The target, a YlbF family regulator, has this sequence: MTVLEKAKELAQAIAECDELKEVRAAETRMTLDPDAQDILREFQIKQREFYNIQVNGGELTEEQKRDVERIENRMSQNEYIRKFVGAQERFEALLNSVNMIIAQAISGNSGCGCGDNGAADCCDSGCSGCN

The starting minibinder has this sequence: SKYPIFFKISKYFLLRELIELIKEVSEDEDEKLVIALIIALLVYQKGGESAVQMLQSLIEIVKKKKQ

This is the structural model for those sequences.
Amino acid sequence: MTVLEKAKELAQAIAECDELKEVRAAETRMTLDPDAQDILREFQIKQREFYNIQVNGGELTEEQKRDVERIENRMSQNEYIRKFVGAQERFEALLNSVNMIIAQAISGNSGCGCGDNGAADCCDSGCSGCN
Amino acid sequence: SKYPIFFKISKYFLLRELIELIKEVSEDEDEKLVIALIIALLVYQKGGESAVQMLQSLIEIVKKKKQ
Repeated sequence: MTVLEKAKELAQAIAECDELKEVRAAETRMTLDPDAQDILREFQIKQREFYNIQVNGGELTEEQKRDVERIENRMSQNEYIRKFVGAQERFEALLNSVNMIIAQAISGNSGCGCGDNGAADCCDSGCSGCN
Repeated sequence: SKYPIFFKISKYFLLRELIELIKEVSEDEDEKLVIALIIALLVYQKGGESAVQMLQSLIEIVKKKKQ
């Protein structure tokens, strides 16, 4: 068993998770809504403009910022776009939990925080040195 | 953050575009899968605008390497 074999298993689990399925289902419903379709069409134009500016190392103009603000407001008012964003937030929460598990493993066992609380063995002999 | 919906949606579609580009330049299925995982984890740690900027830079790099 290798770390890379486990990483492949994790990637497959993420690819098949309910959270990602919900994102895809919400995307489908969003793309069927005529108002969302119009908003997303304008969004794609502005995303492309942002991409081109980023490639050239520039910044959005004030006019472009106003356009993005207008699109943001329209998106916030569309029920299907809001549901899509909600599904994305739930998927993001899952990935953040995975990241936290990995980070805790790298920093050494998730239970030992010197000077935090409840770590009686740590506090009894060395916690003042830990902080 | 400014424009949270705009950047959250941008992040999703740019990530999909990047993953499709990686599939085009790599023949190793294990490599594609692990790279996609790493990119997803990194992207979703960042704020929306920062994630979009990172994704745009990575897409440009992969497009140049494909050429």

Every structure and every effect on binding described here is predicted by computation rather than measured.

## Candidate 1

What happens when the binder takes Pro4 to Met, Ile5 to Trp and Leu14 to Gln in its first helix?

The candidate comes out behind in the prediction, so the starting design remains the parent, the best design so far. Trp5 keeps isoleucine's contacts with target Glu72, Met75 and Ser76 and also reaches Ile81, Arg82 and Val85, while binder Lys8 stops packing against target Gln88. Touching more of the target does not by itself improve a design.

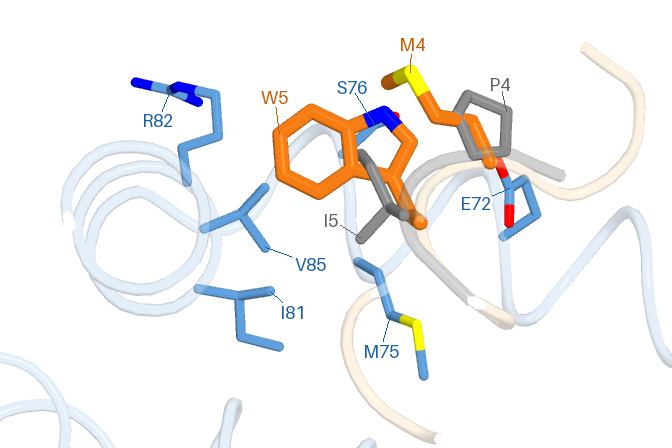
Ile5 to Trp and Pro4 to Met, with old side chains gray, new ones orange, and target residues, including Glu72 and Met75, blue. The close-ups each come from a single predicted structure, whose polar contacts are dashed; the discussion ignores those that don't recur across predictions.

## Candidate 2

How does the binder fare with Phe7 to Thr, Tyr12 to Met, Ala40 to Leu and Glu60 to Asn?

It falls behind the parent in the prediction. Thr7 lets go of target Phe50. Met12 keeps only target Gln88, giving up tyrosine's packing against Val23, Glu27 and Phe84 and its hydrogen bond to Glu27. Losing both rings probably outweighs Leu40's firmer contact with target Leu95.

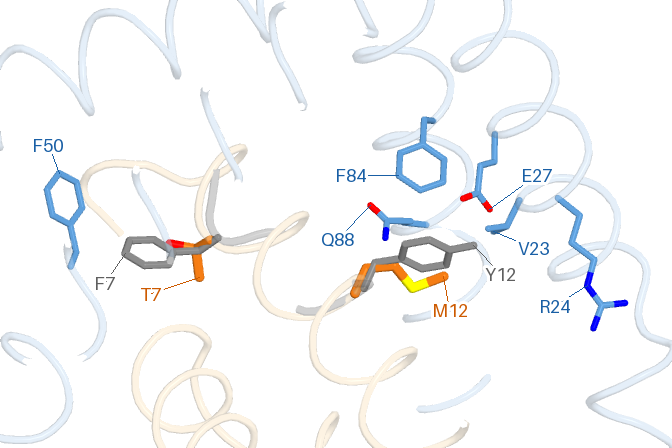
Tyr12 to Met and Phe7 to Thr, with target Glu27, Phe50 and Phe84.

## Candidate 3

What follows from Pro4 to Lys, Ile9 to Met, Tyr12 to Ile and Gln56 to Leu?

The prediction puts this candidate behind. Ile12 still touches target Phe84 and Gln88 but has no hydroxyl to offer Glu27. Met9 trades target Val85 for Met30, and binder Lys8 moves its salt bridge from target Glu92 to Glu89. The missing tyrosine is again a suspect.

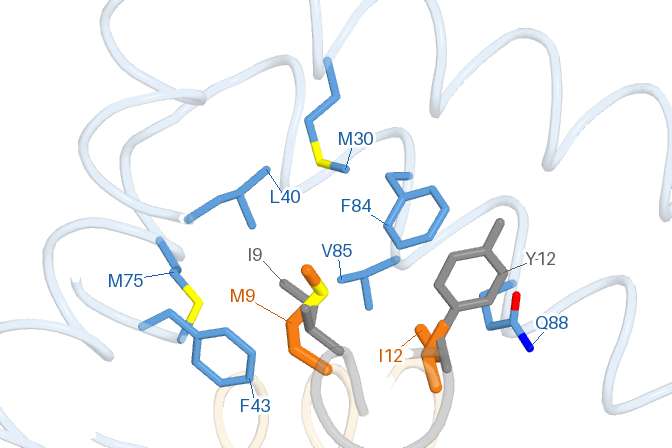
Ile9 to Met and Tyr12 to Ile, with target Met30, Phe43 and Phe84.

## Candidate 4

Where do Phe7 to Leu, Tyr12 to Arg, Leu14 to Thr and Lys63 to Ala leave the design?

They leave it far behind in the prediction. Arginine could in principle pair with target Glu27, but Arg12 only rests against Gln88, and Leu7 loses target Phe50. A new hydrogen bond from Thr14 to target Gln47 apparently cannot make up for the missing aromatic contacts.

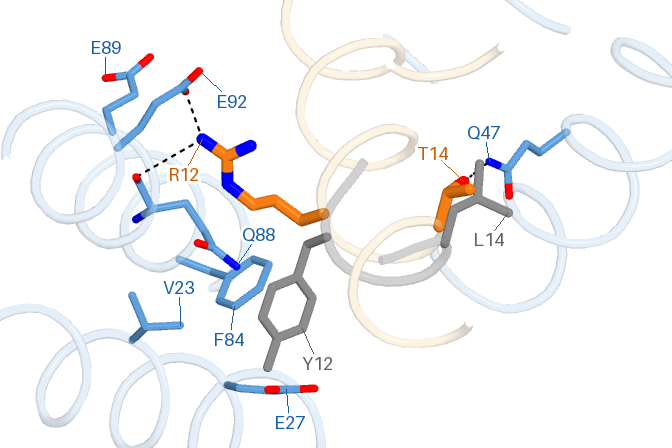
Tyr12 to Arg and Leu14 to Thr, with target Glu27, Gln47 and Gln88.

## Candidate 5

What is the effect of Ile5 to Ala, Lys8 to Arg, Tyr12 to Ile and Tyr44 to Asn?

This set comes out behind in the prediction. Arg8 forms salt bridges with target Glu89 and Glu92, and Asn44 hydrogen-bonds to the latter's backbone. However, Ala5 packs only against target Met75, and Ile12 loses target Val23 and Glu27. Exposed polar contacts compete with water, so they may repay little of the lost packing.

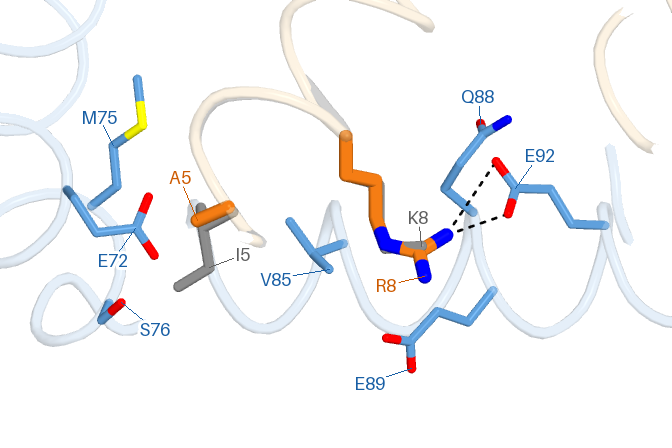
Lys8 to Arg and Ile5 to Ala, with target Met75, Glu89 and Glu92.

## Candidate 6

How do Lys8 to Met, Leu18 to Ala, Leu33 to Met and Gln56 to Asn affect the binder?

It comes out ahead in the prediction and becomes the parent. Met8 gives up the salt bridge to target Glu92 but keeps its backbone hydrogen bond and packing with Gln88. In the third helix, Asn56 stays against target Tyr51, and both it and the backbone of binder Gln53 gain hydrogen bonds to target Gln54. Binder Ser10 and Leu14 also settle against target Phe43 and Gln47. These gains may explain the result, though no substitution is tested alone.

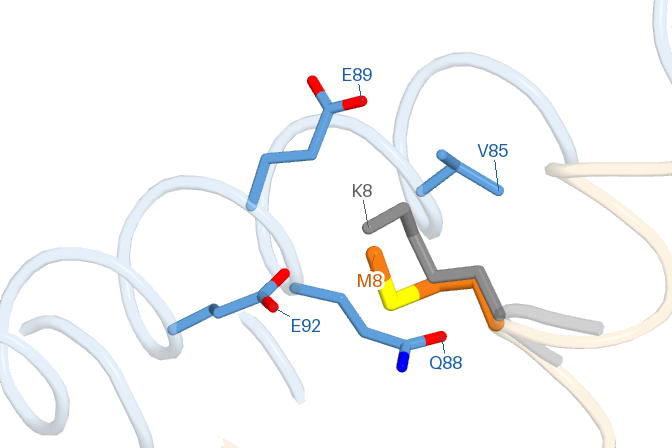
Lys8 to Met, with target Val85, Gln88, Glu89 and Glu92.

## Candidate 7

What do Ile5 to Val, Tyr12 to Phe, Leu37 to Trp and Tyr44 to Gln do to this parent?

They put it far behind in the prediction. Phe12 lacks the hydroxyl that bonds to target Glu27. In the second helix, Trp37 loses leucine's packing against target Leu10 and Ala11, and Gln44 leaves target Phe91, Glu92 and Leu95. Loosening both helices together plausibly explains the large drop.

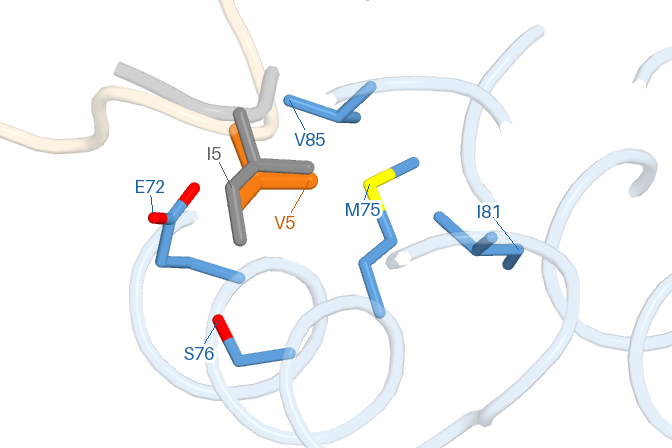
Ile5 to Val, with target Glu72, Met75 and Ser76.

## Candidate 8

How does a design with Ile5 to Thr, Ile9 to Val and Gln45 to Gly compare?

In the prediction it lands behind the parent. Thr5 adds a side-chain hydrogen bond to target Glu72, but the shorter Val9 loses target Val85, and Gly45 only grazes target Asn99, where glutamine packs. Glycine may also weaken the second helix.

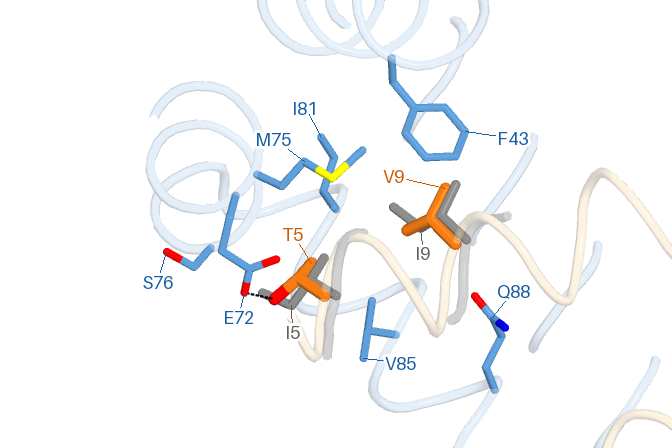
Ile9 to Val and Ile5 to Thr, with target Phe43, Glu72 and Val85.

## Candidate 9

What if Ile5 to Thr and Gln45 to Gly come with Gly48 to Leu instead?

The result is again behind in the prediction. Thr5 bonds to target Glu72 as before, Leu48 finds no lasting partner, and Gly45 forfeits the packing against target Asn99. Keeping binder Ile9 does not rescue the design, which casts suspicion on the shared substitutions without separating them.

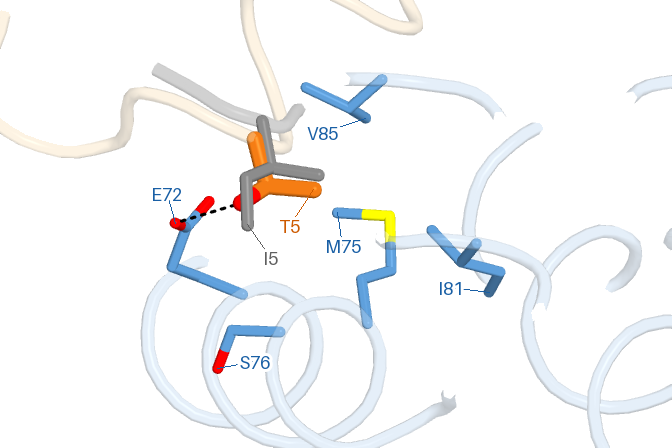
Ile5 to Thr, with target Glu72, Met75 and Ser76.

## Candidate 10

And what if Ile5 to Thr comes with Arg16 to Lys and Lys32 to Gln?

This candidate comes out ahead in the prediction, and all three substitutions carry forward. Thr5 hydrogen-bonds to target Glu72 through both backbone and side chain while still touching Met75. Lys16 preserves the salt bridge to target Glu27, Gln32 stays off the interface, and binder Tyr44 gains a hydrogen bond to target Gln88. In hindsight, Gly45 looks the likelier liability in the previous two candidates.

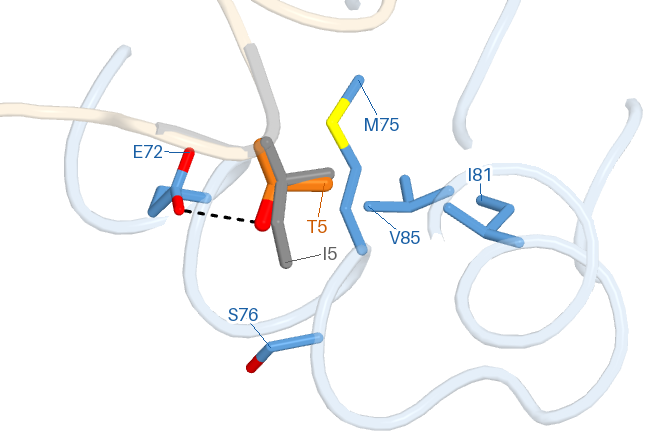
Ile5 to Thr, shown with target Glu72, Met75 and Ile81.

## Candidate 11

What comes of Phe6 to Met, Val34 to Leu, Leu41 to Tyr and Gln53 to Ser?

The design drops far behind in the prediction. Met6 picks up target Ile71 and Met75 but abandons Lys46, Gln47 and Phe50, which the ring covers. Tyr41 bonds to target Asn99 yet loses Leu95 and Val98, and Ser53 no longer reaches target Gln54. All three helices give up contacts, so the blame is probably shared.

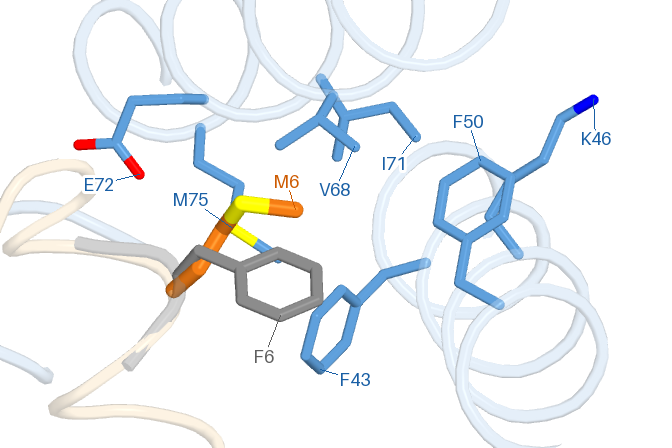
Phe6 to Met, with target Phe43, Lys46, Phe50 and Val68.

## Candidate 12

How does the parent respond to Asp30 to Asn, Tyr44 to Lys, Asn56 to Gln and Glu60 to Phe?

The prediction places the result far behind. Neutral Asn30 loses the salt bridge to target Lys8. Lys44 gives up target Phe91 and Leu95, a hydrophobic patch suited to a ring, along with the hydrogen bond to Gln88. Gln56 drops the bond to target Gln54, and Phe60 parts from target Tyr51. Any of these losses could contribute.

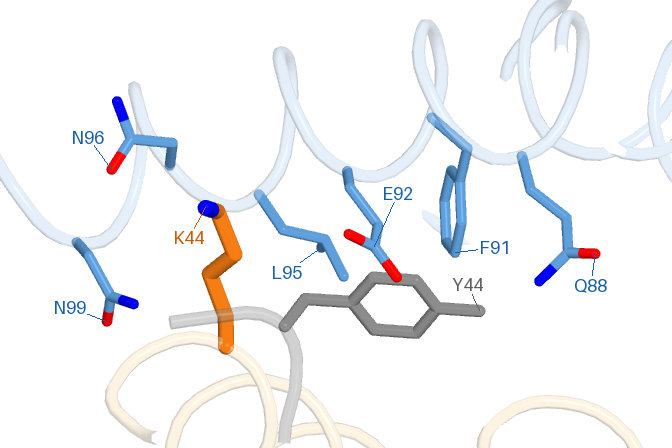
Tyr44 to Lys, with target Gln88, Phe91, Glu92 and Leu95.

## Candidate 13

What results from Val34 to Ile, Ala36 to Gly, Leu42 to Lys and Lys46 to Leu?

The candidate moves ahead in the prediction and is the new parent. Ile34, one carbon larger than valine, keeps target Lys8 and reaches Leu4, while binder Leu37 regains target Ala7. The other three positions have no stable contact with the target before or after. A snugger second helix is a reasonable inference, but effects on the binder's own fold remain possible.

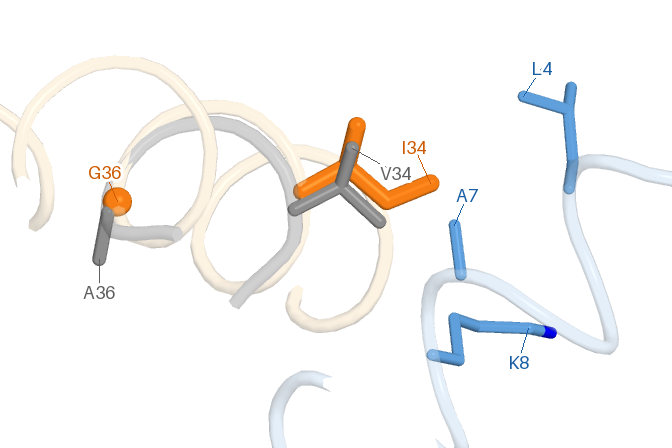
Val34 to Ile and Ala36 to Gly, with target Leu4, Ala7 and Lys8.

## Candidate 14

How do Thr5 to Gln, Phe13 to Tyr and Leu37 to Tyr turn out?

Together they come out behind in the prediction. Tyr13 adds a hydrogen bond to target Glu27, but Gln5 loses threonine's side-chain bond to target Glu72, despite packing more widely. Tyr37 exchanges target Ala7 for Ile14. The parent's more compact side chains at binder positions 5 and 37 may fit better.

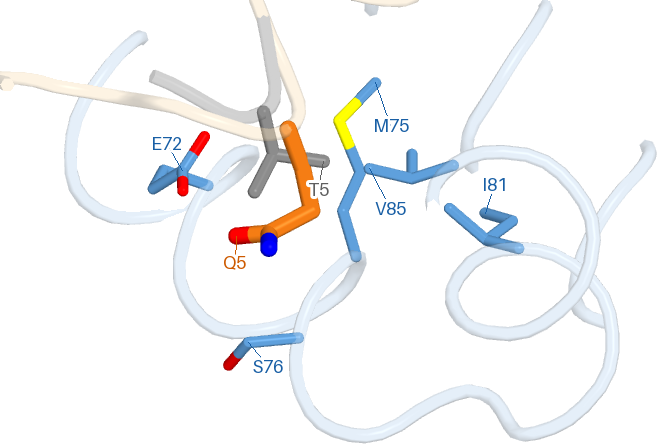
Thr5 to Gln, with target Glu72, Met75, Ser76 and Val85.

## Candidate 15

Where does a binder with Thr5 to Phe, Gly48 to Leu and Gln53 to Asn stand?

It stands far behind in the prediction. Phe5 spreads onto target Ser76, Arg82 and Val85, much as tryptophan does, but its side chain cannot hydrogen-bond to Glu72. Asn53 loses both the packing and the backbone bond with target Gln54. The added bulk seems a poor exchange for these polar contacts.

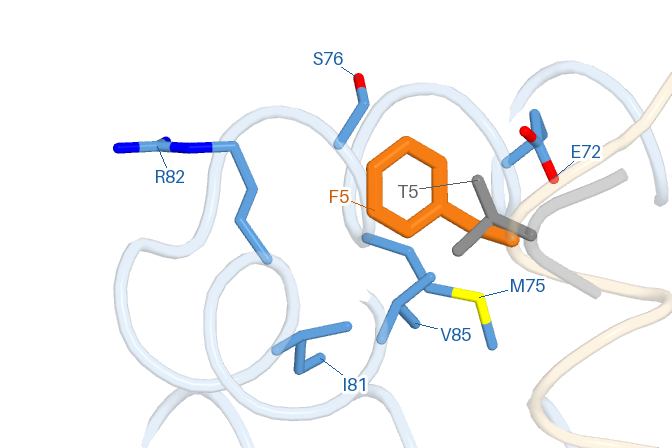
Thr5 to Phe, with target Glu72, Arg82 and Val85.

## Candidate 16

What happens with Phe7 to Trp, Gln53 to Phe, Asn56 to Ile and Glu60 to His?

The candidate comes out about level in the prediction, and the parent stays. Trp7 keeps a ring against target Phe50. The third helix loses hydrogen bonds to target Tyr51 and Gln54, but Ile56 packs against both and against Phe50, Phe53 rests on target Gln54, and His60 meets target Val55. Here packing appears to compensate for lost polar contacts.

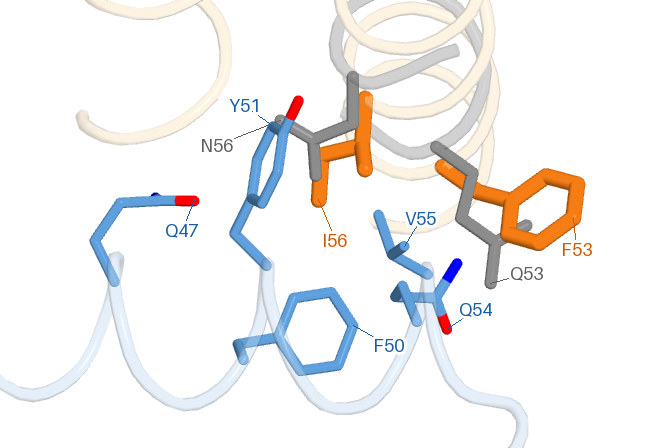
Asn56 to Ile and Gln53 to Phe, with target Phe50, Tyr51 and Gln54.

## Candidate 17

What is the outcome of Tyr3 to Asn, Ser10 to Gly, Leu14 to Phe and Met33 to Phe?

This design falls far behind in the prediction. Asn3, in the opening loop, loses target Phe50 and Glu69 while gaining Glu72, and binder Phe7 also leaves target Phe50. Gly10 scarcely brushes target Phe43, and Phe33 shifts from target Lys8 and Ala11 to Gln12. Poorer coverage of the target's aromatic residues is one likely cause.

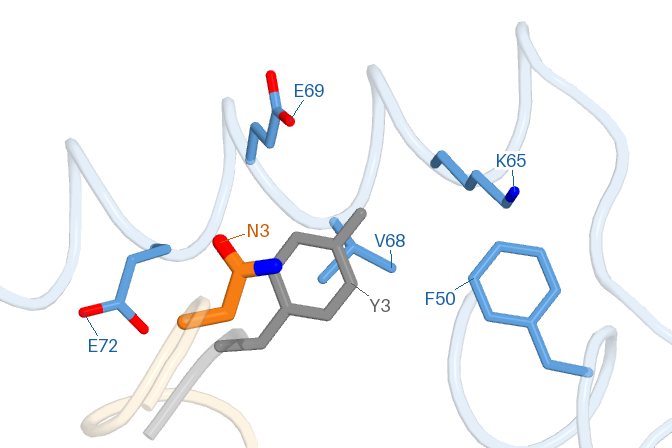
Tyr3 to Asn, with target Phe50, Val68, Glu69 and Glu72.

## What the target wants

The best design is candidate 13, which also carries the substitutions of candidates 6 and 10. It comes out far ahead of the start in the prediction, with a confidently modelled interface.

Its sequence is: SKYPTFFMISKYFLLKEAIELIKEVSEDEDEQMIIGLIIALKVYQLGGESAVQMLNSLIEIVKKKKQ

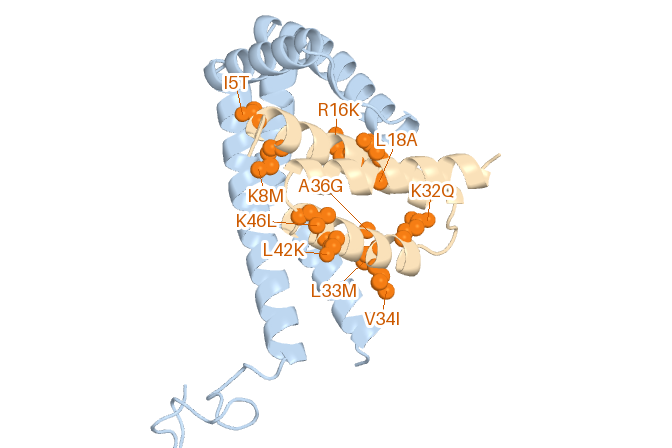
The final complex, with the target pale blue, the binder pale orange and side chains that differ from the start as orange spheres.

Because the substitutions come in groups, preferences at single positions are inferences. In and just before the binder's first helix, the predictions favor aromatic rings at positions 3, 6 and 7 around target Phe50, and isoleucine at 9 against target Phe43, Met75, Phe84 and Val85. They favor tyrosine at 12, which combines packing with a hydrogen bond to target Glu27; every candidate replacing it falls behind. A small hydrogen-bonding threonine at 5 suits target Glu72, and either arginine or lysine at 16 pairs with target Glu27.

In the second helix, they favor aspartate at 30 opposite target Lys8, nonaromatic hydrophobic side chains at 33, 34, 37 and 41, and tyrosine at 44 against target Phe91 and Leu95. In the third, binder positions 53, 56 and 60 do best engaging the surface around target Tyr51 and Gln54, whether through hydrogen bonds or packing.

The predictions discourage removing the interface rings, placing bulky aromatics at binder positions 5, 37 or 41, and putting glycine at 10 or 45. New contacts seldom pay off when these established ones are lost.